# Nanobody recognition of HapK

A loop methionine, with its flexible, nonpolar side chain, stands amid the modelled binding site on HapK, a bacterial REDY-like protein. Around it lie other methionines, aromatic rings and backbone groups available for hydrogen bonding.

Target sequence: MPKFKMLVLSNAVDARDEEFNRWYDEVHLRDVFRVPGVTGAERYRMRSGKGWKYLAIYELECDDPAAVERELMARAGTDAMQMTDAFDMQSFYMGSAELITPFRAA

Starting nanobody sequence: QVQLVESGGGLVQAGGSLRLSCAASGIDFDSYVMAWYRQDPGKQRALVARIFLNWKPKYDDSVKGRFTISRDNAKNTVHLQMNSLKPEDTAVYYCNARSVFSVAQYWGQGTQVTVSS

Folding the sequences together gives this model.
């Protein structure tokens, strides 16, 4: 089964970071895990770069990451994946990448 | 090639209604945040309303309860129903599409809305 990463770069609406992070950690990650093919998740606060404050990285084990993205997008905003008003819809970006070279320190 | 074509603007008396339409081609609606912006002379464009998939639409506070954004996926069209219009709503209204998978953003040519007192 091929391995992919799906990344989501996002911001909270101004002054609503606590609400955004609580929703993400307590609600959203569980809903994303229900999407077939999602096998892991990590969340990060960006320490450098411009434009985004938060990064989510999902591990995908699937034949087609576009199908996982489509399923996630179809669920978002429904009862299956409720979205918070604290998520800045105007700035987020998402994409996926295929593992081509695993490399680890000896 | 993405194209956005607005229609439905015009002159209307205060208290009246208009329905703006934005016909979109060359995009997959499920991949784009669709929005209406307005522009007053000499000012930056300001968000009026936006819609994405099944997410709750968002509105500028000044139009809540009077304007409704909607989309028709079968026709690739976004609408703005503008009710209880006020002279302050007079502006050029622009359709906007922003991809969630890239940096791509597209604008229509704009449609004039004029509300007479």
């Amino acid at each position: 089964m091929p391995k992919f990463k799906m990344l989501v770069l996002s911001n909270a609406v101004d002054a609503r970071d606590e609400e955004f992070n609580r929703w993400y950690d307590e609600v959203h990650l569980r809903d994303v895990f229900r999407v077939p093919g999602v096998t892991g998740a990590e969340r990060y606060r960006m320490r450098s770069g411009k434009g985004w404050k938060y990064l989510a990285i999902y591990e995908l084990e699937c034949d087609d990451p576009a199908a996982v993205e489509r399923e996630l997008m179809a669920r978002a905003g429904t009862d299956a994946m409720q979205m918070t008003d604290a998520f800045d819809m105007q700035s987020f970006y998402m994409g996926s990448a295929e593992l081509i070279t695993p490399f680890r320190a000896a | 090639q993405v194209q956005l074509v607005e229609s439905g603007g015009g002159l209307v008396q205060a208290g009246g209604s208009l329905r703006l339409s934005c016909a979109a081609s060359g995009i997959d609606f499920d991949s784009y945040v669709m929005a209406w912006y307005r522009q007053d002379p000499g000012k930056q464009r300001a968000l009026v309303a936006r819609i994405f998939l099944n997410w709750k639409p968002k509105y500028d506070d000044s139009v809540k309860g009077r304007f409704t954004i909607s989309r028709d996926n079968a026709k690739n069209t976004v609408h703005l129903q503008m009710n209880s219009l006020k002279p302050e709503d007079t502006a050029v209204y622009y359709c906007n599409a922003r991809s969630v998978f890239s940096v791509a953003q597209y604008w229509g040519q704009g449609t004039q809305v004029t509300v007479s007192s």

Every structure and outcome here expresses a computational model's view of the interface, and none comes from an experiment. Residues are numbered sequentially along each chain, without an antibody numbering scheme. All mutations are in the binder, and each variant is made from the parent, the best design so far.

1. W55R replaces a CDR2 tryptophan that rests against target Ala76, Gly77, Met83, Phe87 and Met89. Predicted affinity decreases sharply. The model finds no reliable pose, probably because this largely nonpolar patch cannot compensate a buried charge.

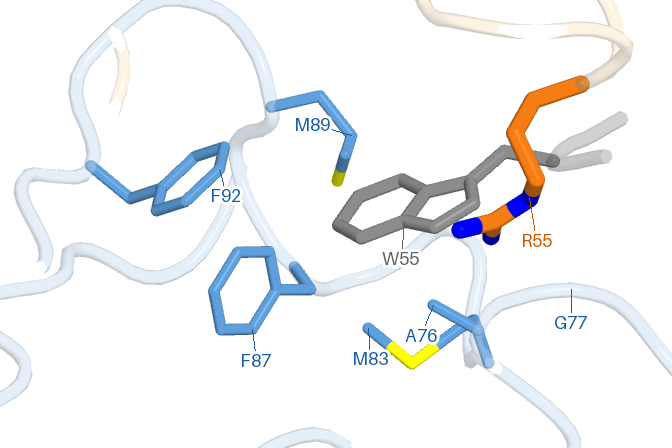
W55R among target Met83, Phe87 and Met89, with the old side chain gray, the new one orange and target residues blue. These views use one predicted model apiece and draw its polar contacts as dashes; the text follows the consensus of the predictions, so the two can differ.

2. N54T/V100Y changes Asn54, which touches target Thr78, and CDR3 Val100, which meets target Phe92 and forms a backbone hydrogen bond with Met94. The variant is inferior by the score. Its placement is uncertain; tyrosine may be too bulky, but either mutation could be responsible.

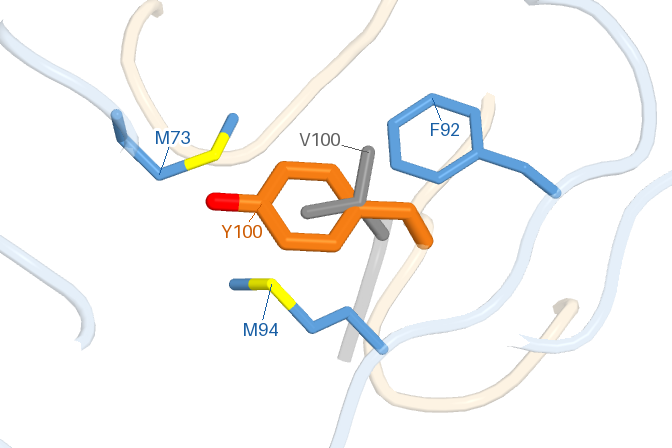
V100Y beside target Met73, Phe92 and Met94.

3. D30G/F52Y alters CDR1 Asp30, which grazes target Met73, and CDR2 Phe52, which lies against target Met73, Met89 and Phe92. The pair is computed to be unfavorable. No dependable pose emerges. Burying a hydroxyl may be costly, or glycine may loosen CDR1.

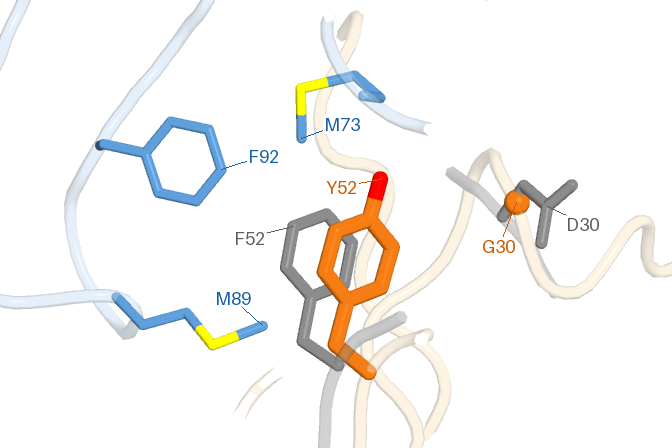
F52Y and D30G with target Met73, Met89 and Phe92.

4. D30N/R98L changes the peripheral Asp30 along with CDR3 Arg98, which hydrogen-bonds to the target backbone at Met89, Gln90 and Phe92. By the model, this variant is less likely to bind. The complex is poorly defined, plausibly because a leucine side chain cannot supply those bonds.

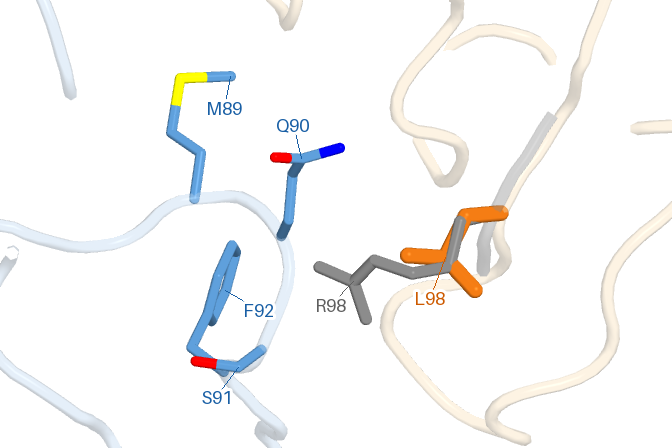
R98L beside target Met89, Gln90, Ser91 and Phe92.

5. N54A/W55M replaces the asparagine touching target Thr78 and the tryptophan in the patch around target Met83. Predicted affinity increases, and the variant becomes the parent. Ala54 only brushes the target, while Met55 fits against target Ala76, Met83 and Met89. A flexible chain may suit this patch better than a rigid ring, although this comparison cannot separate the mutations.

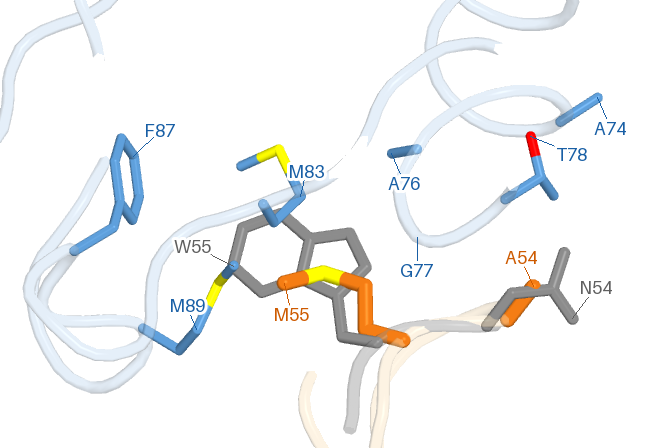
W55M and N54A with target Ala76, Thr78, Met83 and Met89.

6. V100I/S102F enlarges Val100, on target Phe92, and Ser102, which scarcely reaches target Tyr93. The score is essentially unchanged, so the parent stays. Ile100 keeps the backbone bond and adds packing against target Met94, Phe102 remains marginal, and binder Phe52 loses target Met73. Gain and loss may cancel.

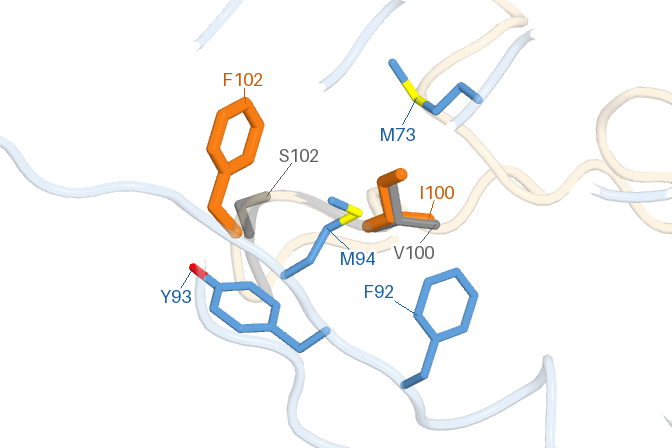
V100I and S102F with target Phe92, Tyr93 and Met94.

7. D30E lengthens the acidic side chain that grazes target Met73. Predicted affinity holds about level, and the mutation is not kept. Glu30 makes equally little contact, as expected at the rim of an interface.

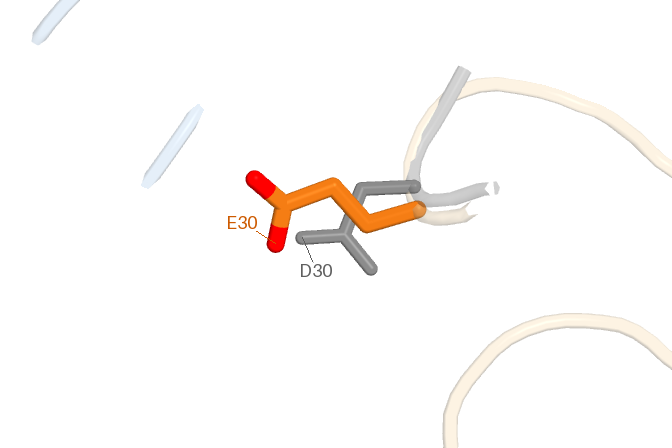
D30E, with no target residue near enough to be drawn.

8. V33W/F101L changes Val33, now in faint contact with target Met89, Gln90 and Phe92, and Phe101, which covers target Glu69, Met73 and Met94. The result is far inferior by the score. No pose is trustworthy. Tryptophan may crowd the interface, and leucine may cover less surface than the ring.

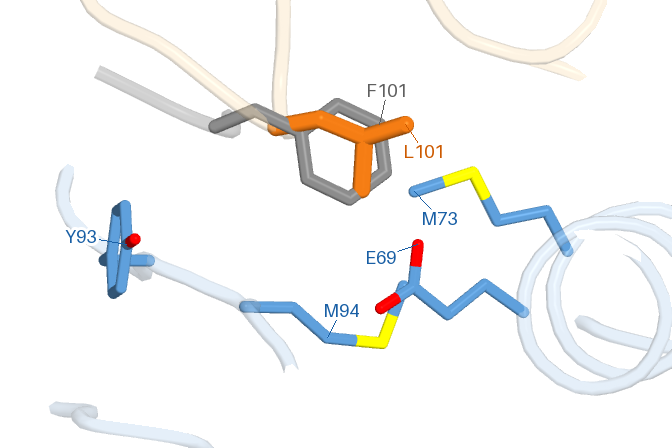
F101L beside target Glu69, Met73 and Met94.

9. R98Y/F101Y replaces the arginine bonded to the target's loop backbone and the phenylalanine spanning target Glu69, Met73 and Met94. The pair is computed to be roughly neutral and is not carried forward. Tyr98 hydrogen-bonds to the backbone of target Ser91 and Phe92, perhaps standing in for arginine. Tyr101 retains only Met94, while binder Val103 gains target Trp52 and Tyr93.

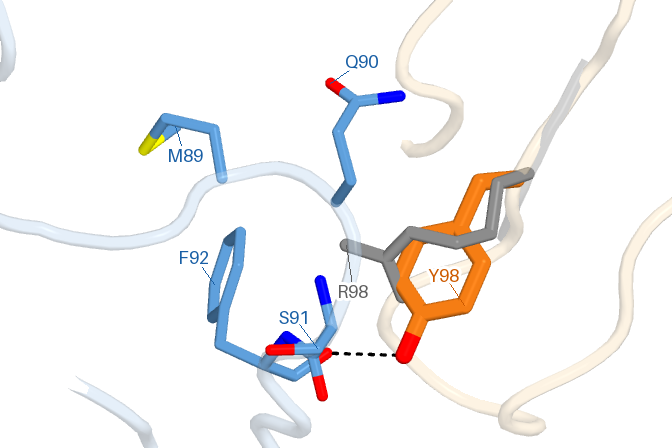
R98Y beside target Gln90, Ser91 and Phe92.

10. L53G removes a CDR2 side chain that leans on target Met73. The variant is superior by the score and becomes the parent. Gly53 has no steady contact, but binder Ser31 now meets Met73 and binder Val103 reaches target Trp52, while binder Phe52 leaves target Phe92. Glycine may let the loops settle differently, outweighing the lost packing.

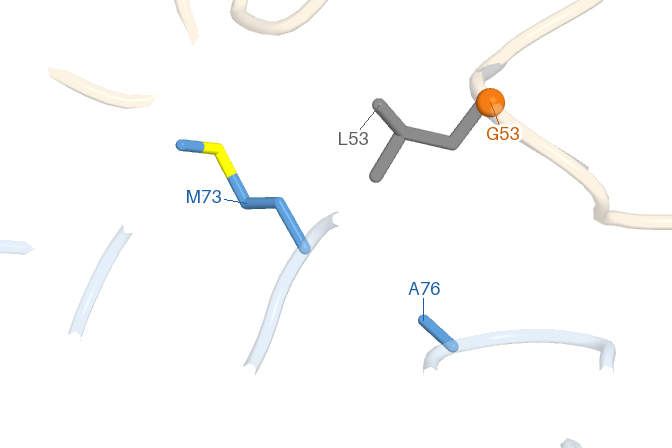
L53G beside target Met73 and Ala76.

11. R50K/F52I alters Arg50, against target Met89 and Gln90, and Phe52, against target Met73 and Met89. Binding becomes much less likely, by the model. The binder cannot be placed reliably. Loss of the broad aromatic face is one possible cause, though lysine may contribute.

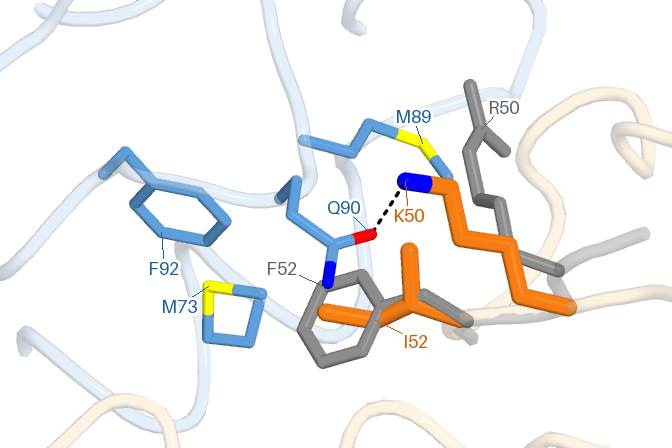
F52I and R50K with target Met73, Met89, Gln90 and Phe92.

12. D30R/M55A reverses the charge near target Met73 and truncates Met55, now touching target Ala76, Gly77, Met83 and Met89. Predicted affinity decreases greatly. Arg30 stays marginal and Ala55 hardly reaches the patch, although binder Phe52 and Ala54 gain contacts. The vacated patch seems the likelier cause, but a charge effect is not excluded.

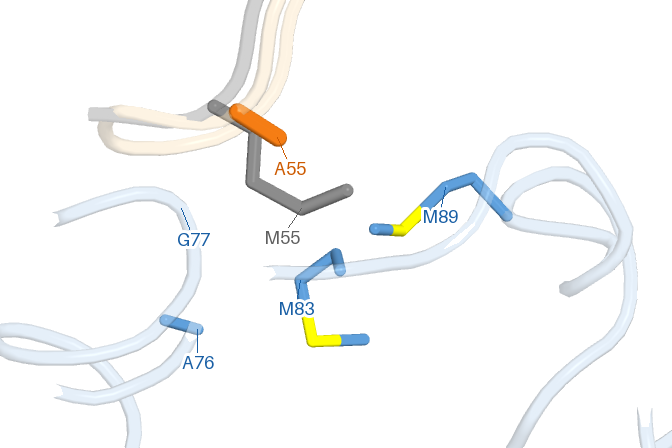
M55A with target Ala76, Gly77, Met83 and Met89.

13. M55L exchanges the methionine in that same patch for a branched residue of similar size. The mutation is computed to be unfavorable. Leu55 touches the same residues and binder Ala54 gains target Gly77, so the contacts do not explain the decline. Side-chain shape may matter.

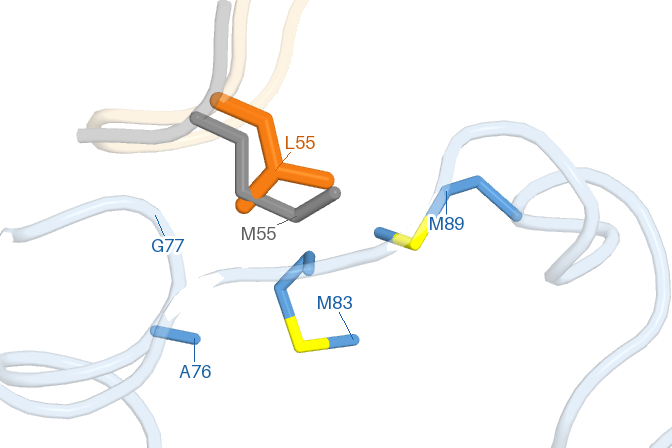
M55L with target Ala76, Gly77, Met83 and Met89.

14. M55W restores the original tryptophan where methionine meets target Ala76, Gly77, Met83 and Met89. By the score, it is inferior. Trp55 reaches target Phe87 and Phe92 but leaves Gly77 to binder Ala54, and binder Ser31 loses target Met73. The ring may shift the binder. This isolated reversal supports a contribution from methionine in variant 5.

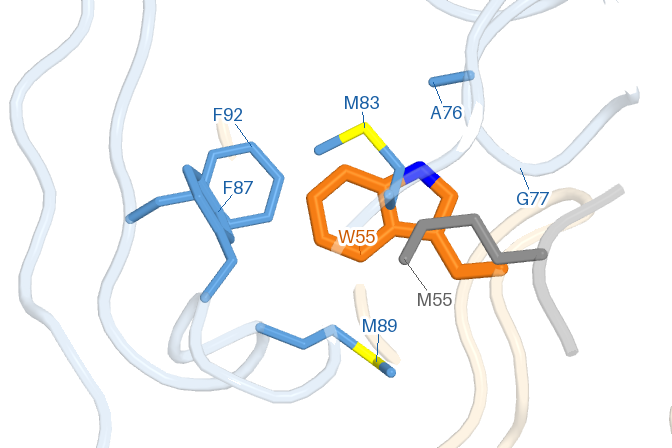
M55W with target Met83, Phe87, Met89 and Phe92.

15. V100T/V103L changes Val100, against target Phe92 and Met94, and Val103, against target Trp52. The pair is computed to be strongly unfavorable. Thr100 keeps its backbone bond but trades packing on target Met94 for Met73, and Leu103 still meets Trp52. Binder Ser31 and Arg50 lose contacts, while Phe52 gains target Phe92. A hydroxyl in nonpolar surroundings may be costly, though the larger leucine could also matter.

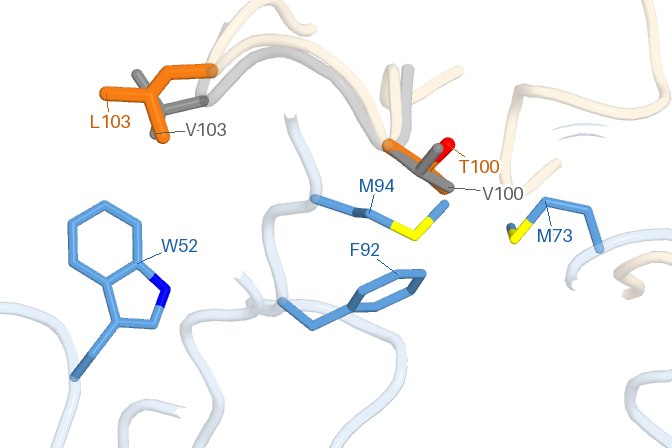
V100T and V103L with target Trp52, Met73, Phe92 and Met94.

16. R98M replaces the arginine that hydrogen-bonds to the backbone of target Met89, Gln90 and Phe92. A large decrease in predicted affinity follows. Met98 lies against Gln90 and Phe92 without those bonds; binder Leu47 and Arg50 lose target Gln90, and binder Ser31 loses target Met73. Packing apparently cannot replace hydrogen bonding here, which fits the leucine and tyrosine variants too.

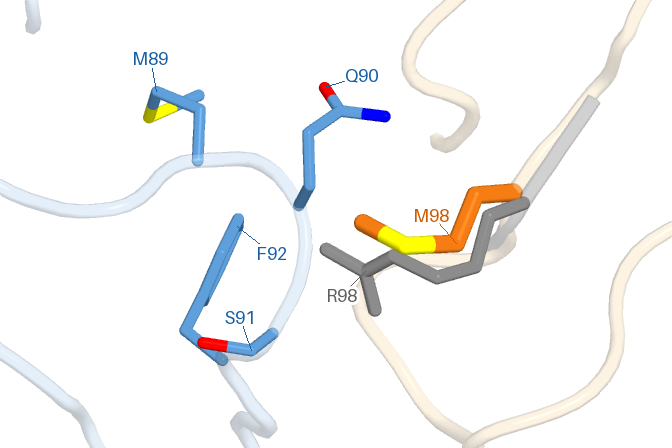
R98M beside target Met89, Gln90, Ser91 and Phe92.

17. R50I/K58Q replaces Arg50, on target Met89 and Gln90, and Lys58, which skims target Val13 and Asp85. The variant is more likely to bind, by the model, and becomes the parent. Ile50 preserves the packing, while Gln58 hydrogen-bonds to the backbone of target Asp85 and Phe87 and touches Met89. Binder Val33 and Phe52 gain target Phe92, the latter giving up Met89, and binder Ala54 gains target Gly77. The new bonds offer a plausible explanation, but neither mutation is tested alone.

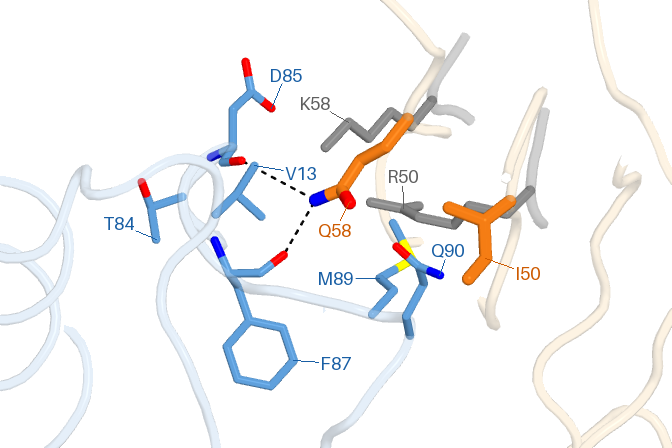
K58Q and R50I with target Asp85, Phe87, Met89 and Gln90.

18. P57L replaces a CDR2 proline in glancing contact with target Met89. Predicted affinity decreases, and the parent stands. Leu57 makes little contact. Although binder Arg98 gains target Ser91, target Asp85 loses its salt bridge to binder Lys56 and its hydrogen bond to binder Gln58, and binder Ser31 leaves target Met73. Proline may hold its neighbors in position.

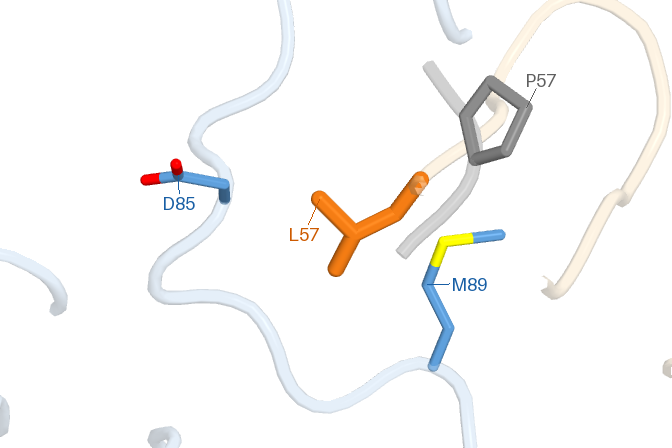
P57L beside target Asp85 and Met89.

The best design is variant 17, which carries R50I/L53G/N54A/W55M/K58Q. It is far superior to the start by the score, and its interface is predicted with confidence.

Final sequence: QVQLVESGGGLVQAGGSLRLSCAASGIDFDSYVMAWYRQDPGKQRALVAIIFGAMKPQYDDSVKGRFTISRDNAKNTVHLQMNSLKPEDTAVYYCNARSVFSVAQYWGQGTQVTVSS

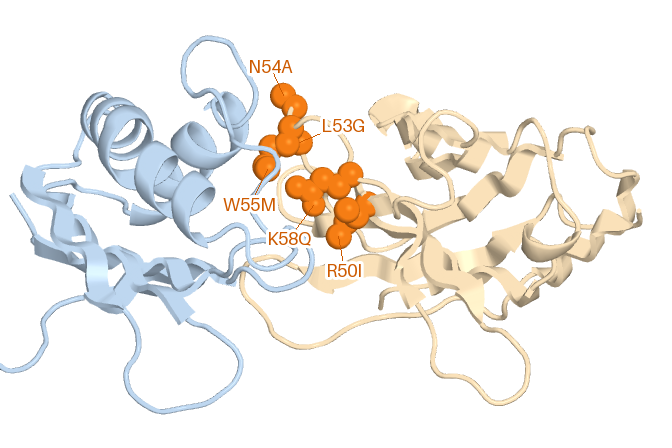
The final complex, with the target pale blue, the binder pale orange and side chains that differ from the start shown as orange spheres.

Against HapK, the predictions favor fitted nonpolar side chains combined with hydrogen bonds to the target's loop backbone. At binder position 55, methionine suits the patch around target Met83 and Met89 better than leucine or tryptophan. Binder Phe52, Val100 and Phe101 cover the surface formed by target Met73, Phe92 and Met94, and position 50 can pack without a charge. Position 98 appears to need a hydrogen-bonding side chain, arginine or possibly tyrosine, while binder Gln58 and Lys56 engage the loop around target Asp85. Glycine at 53 and proline at 57 are favored despite little direct contact, probably for their effect on loop shape.

The predictions argue most directly against arginine at 55 and a purely nonpolar residue at 98. Less certainly, because the evidence comes from paired mutations, they discourage a very small residue at 55, bulk at 33, a polar or aromatic residue at 100, and replacement of binder Phe52.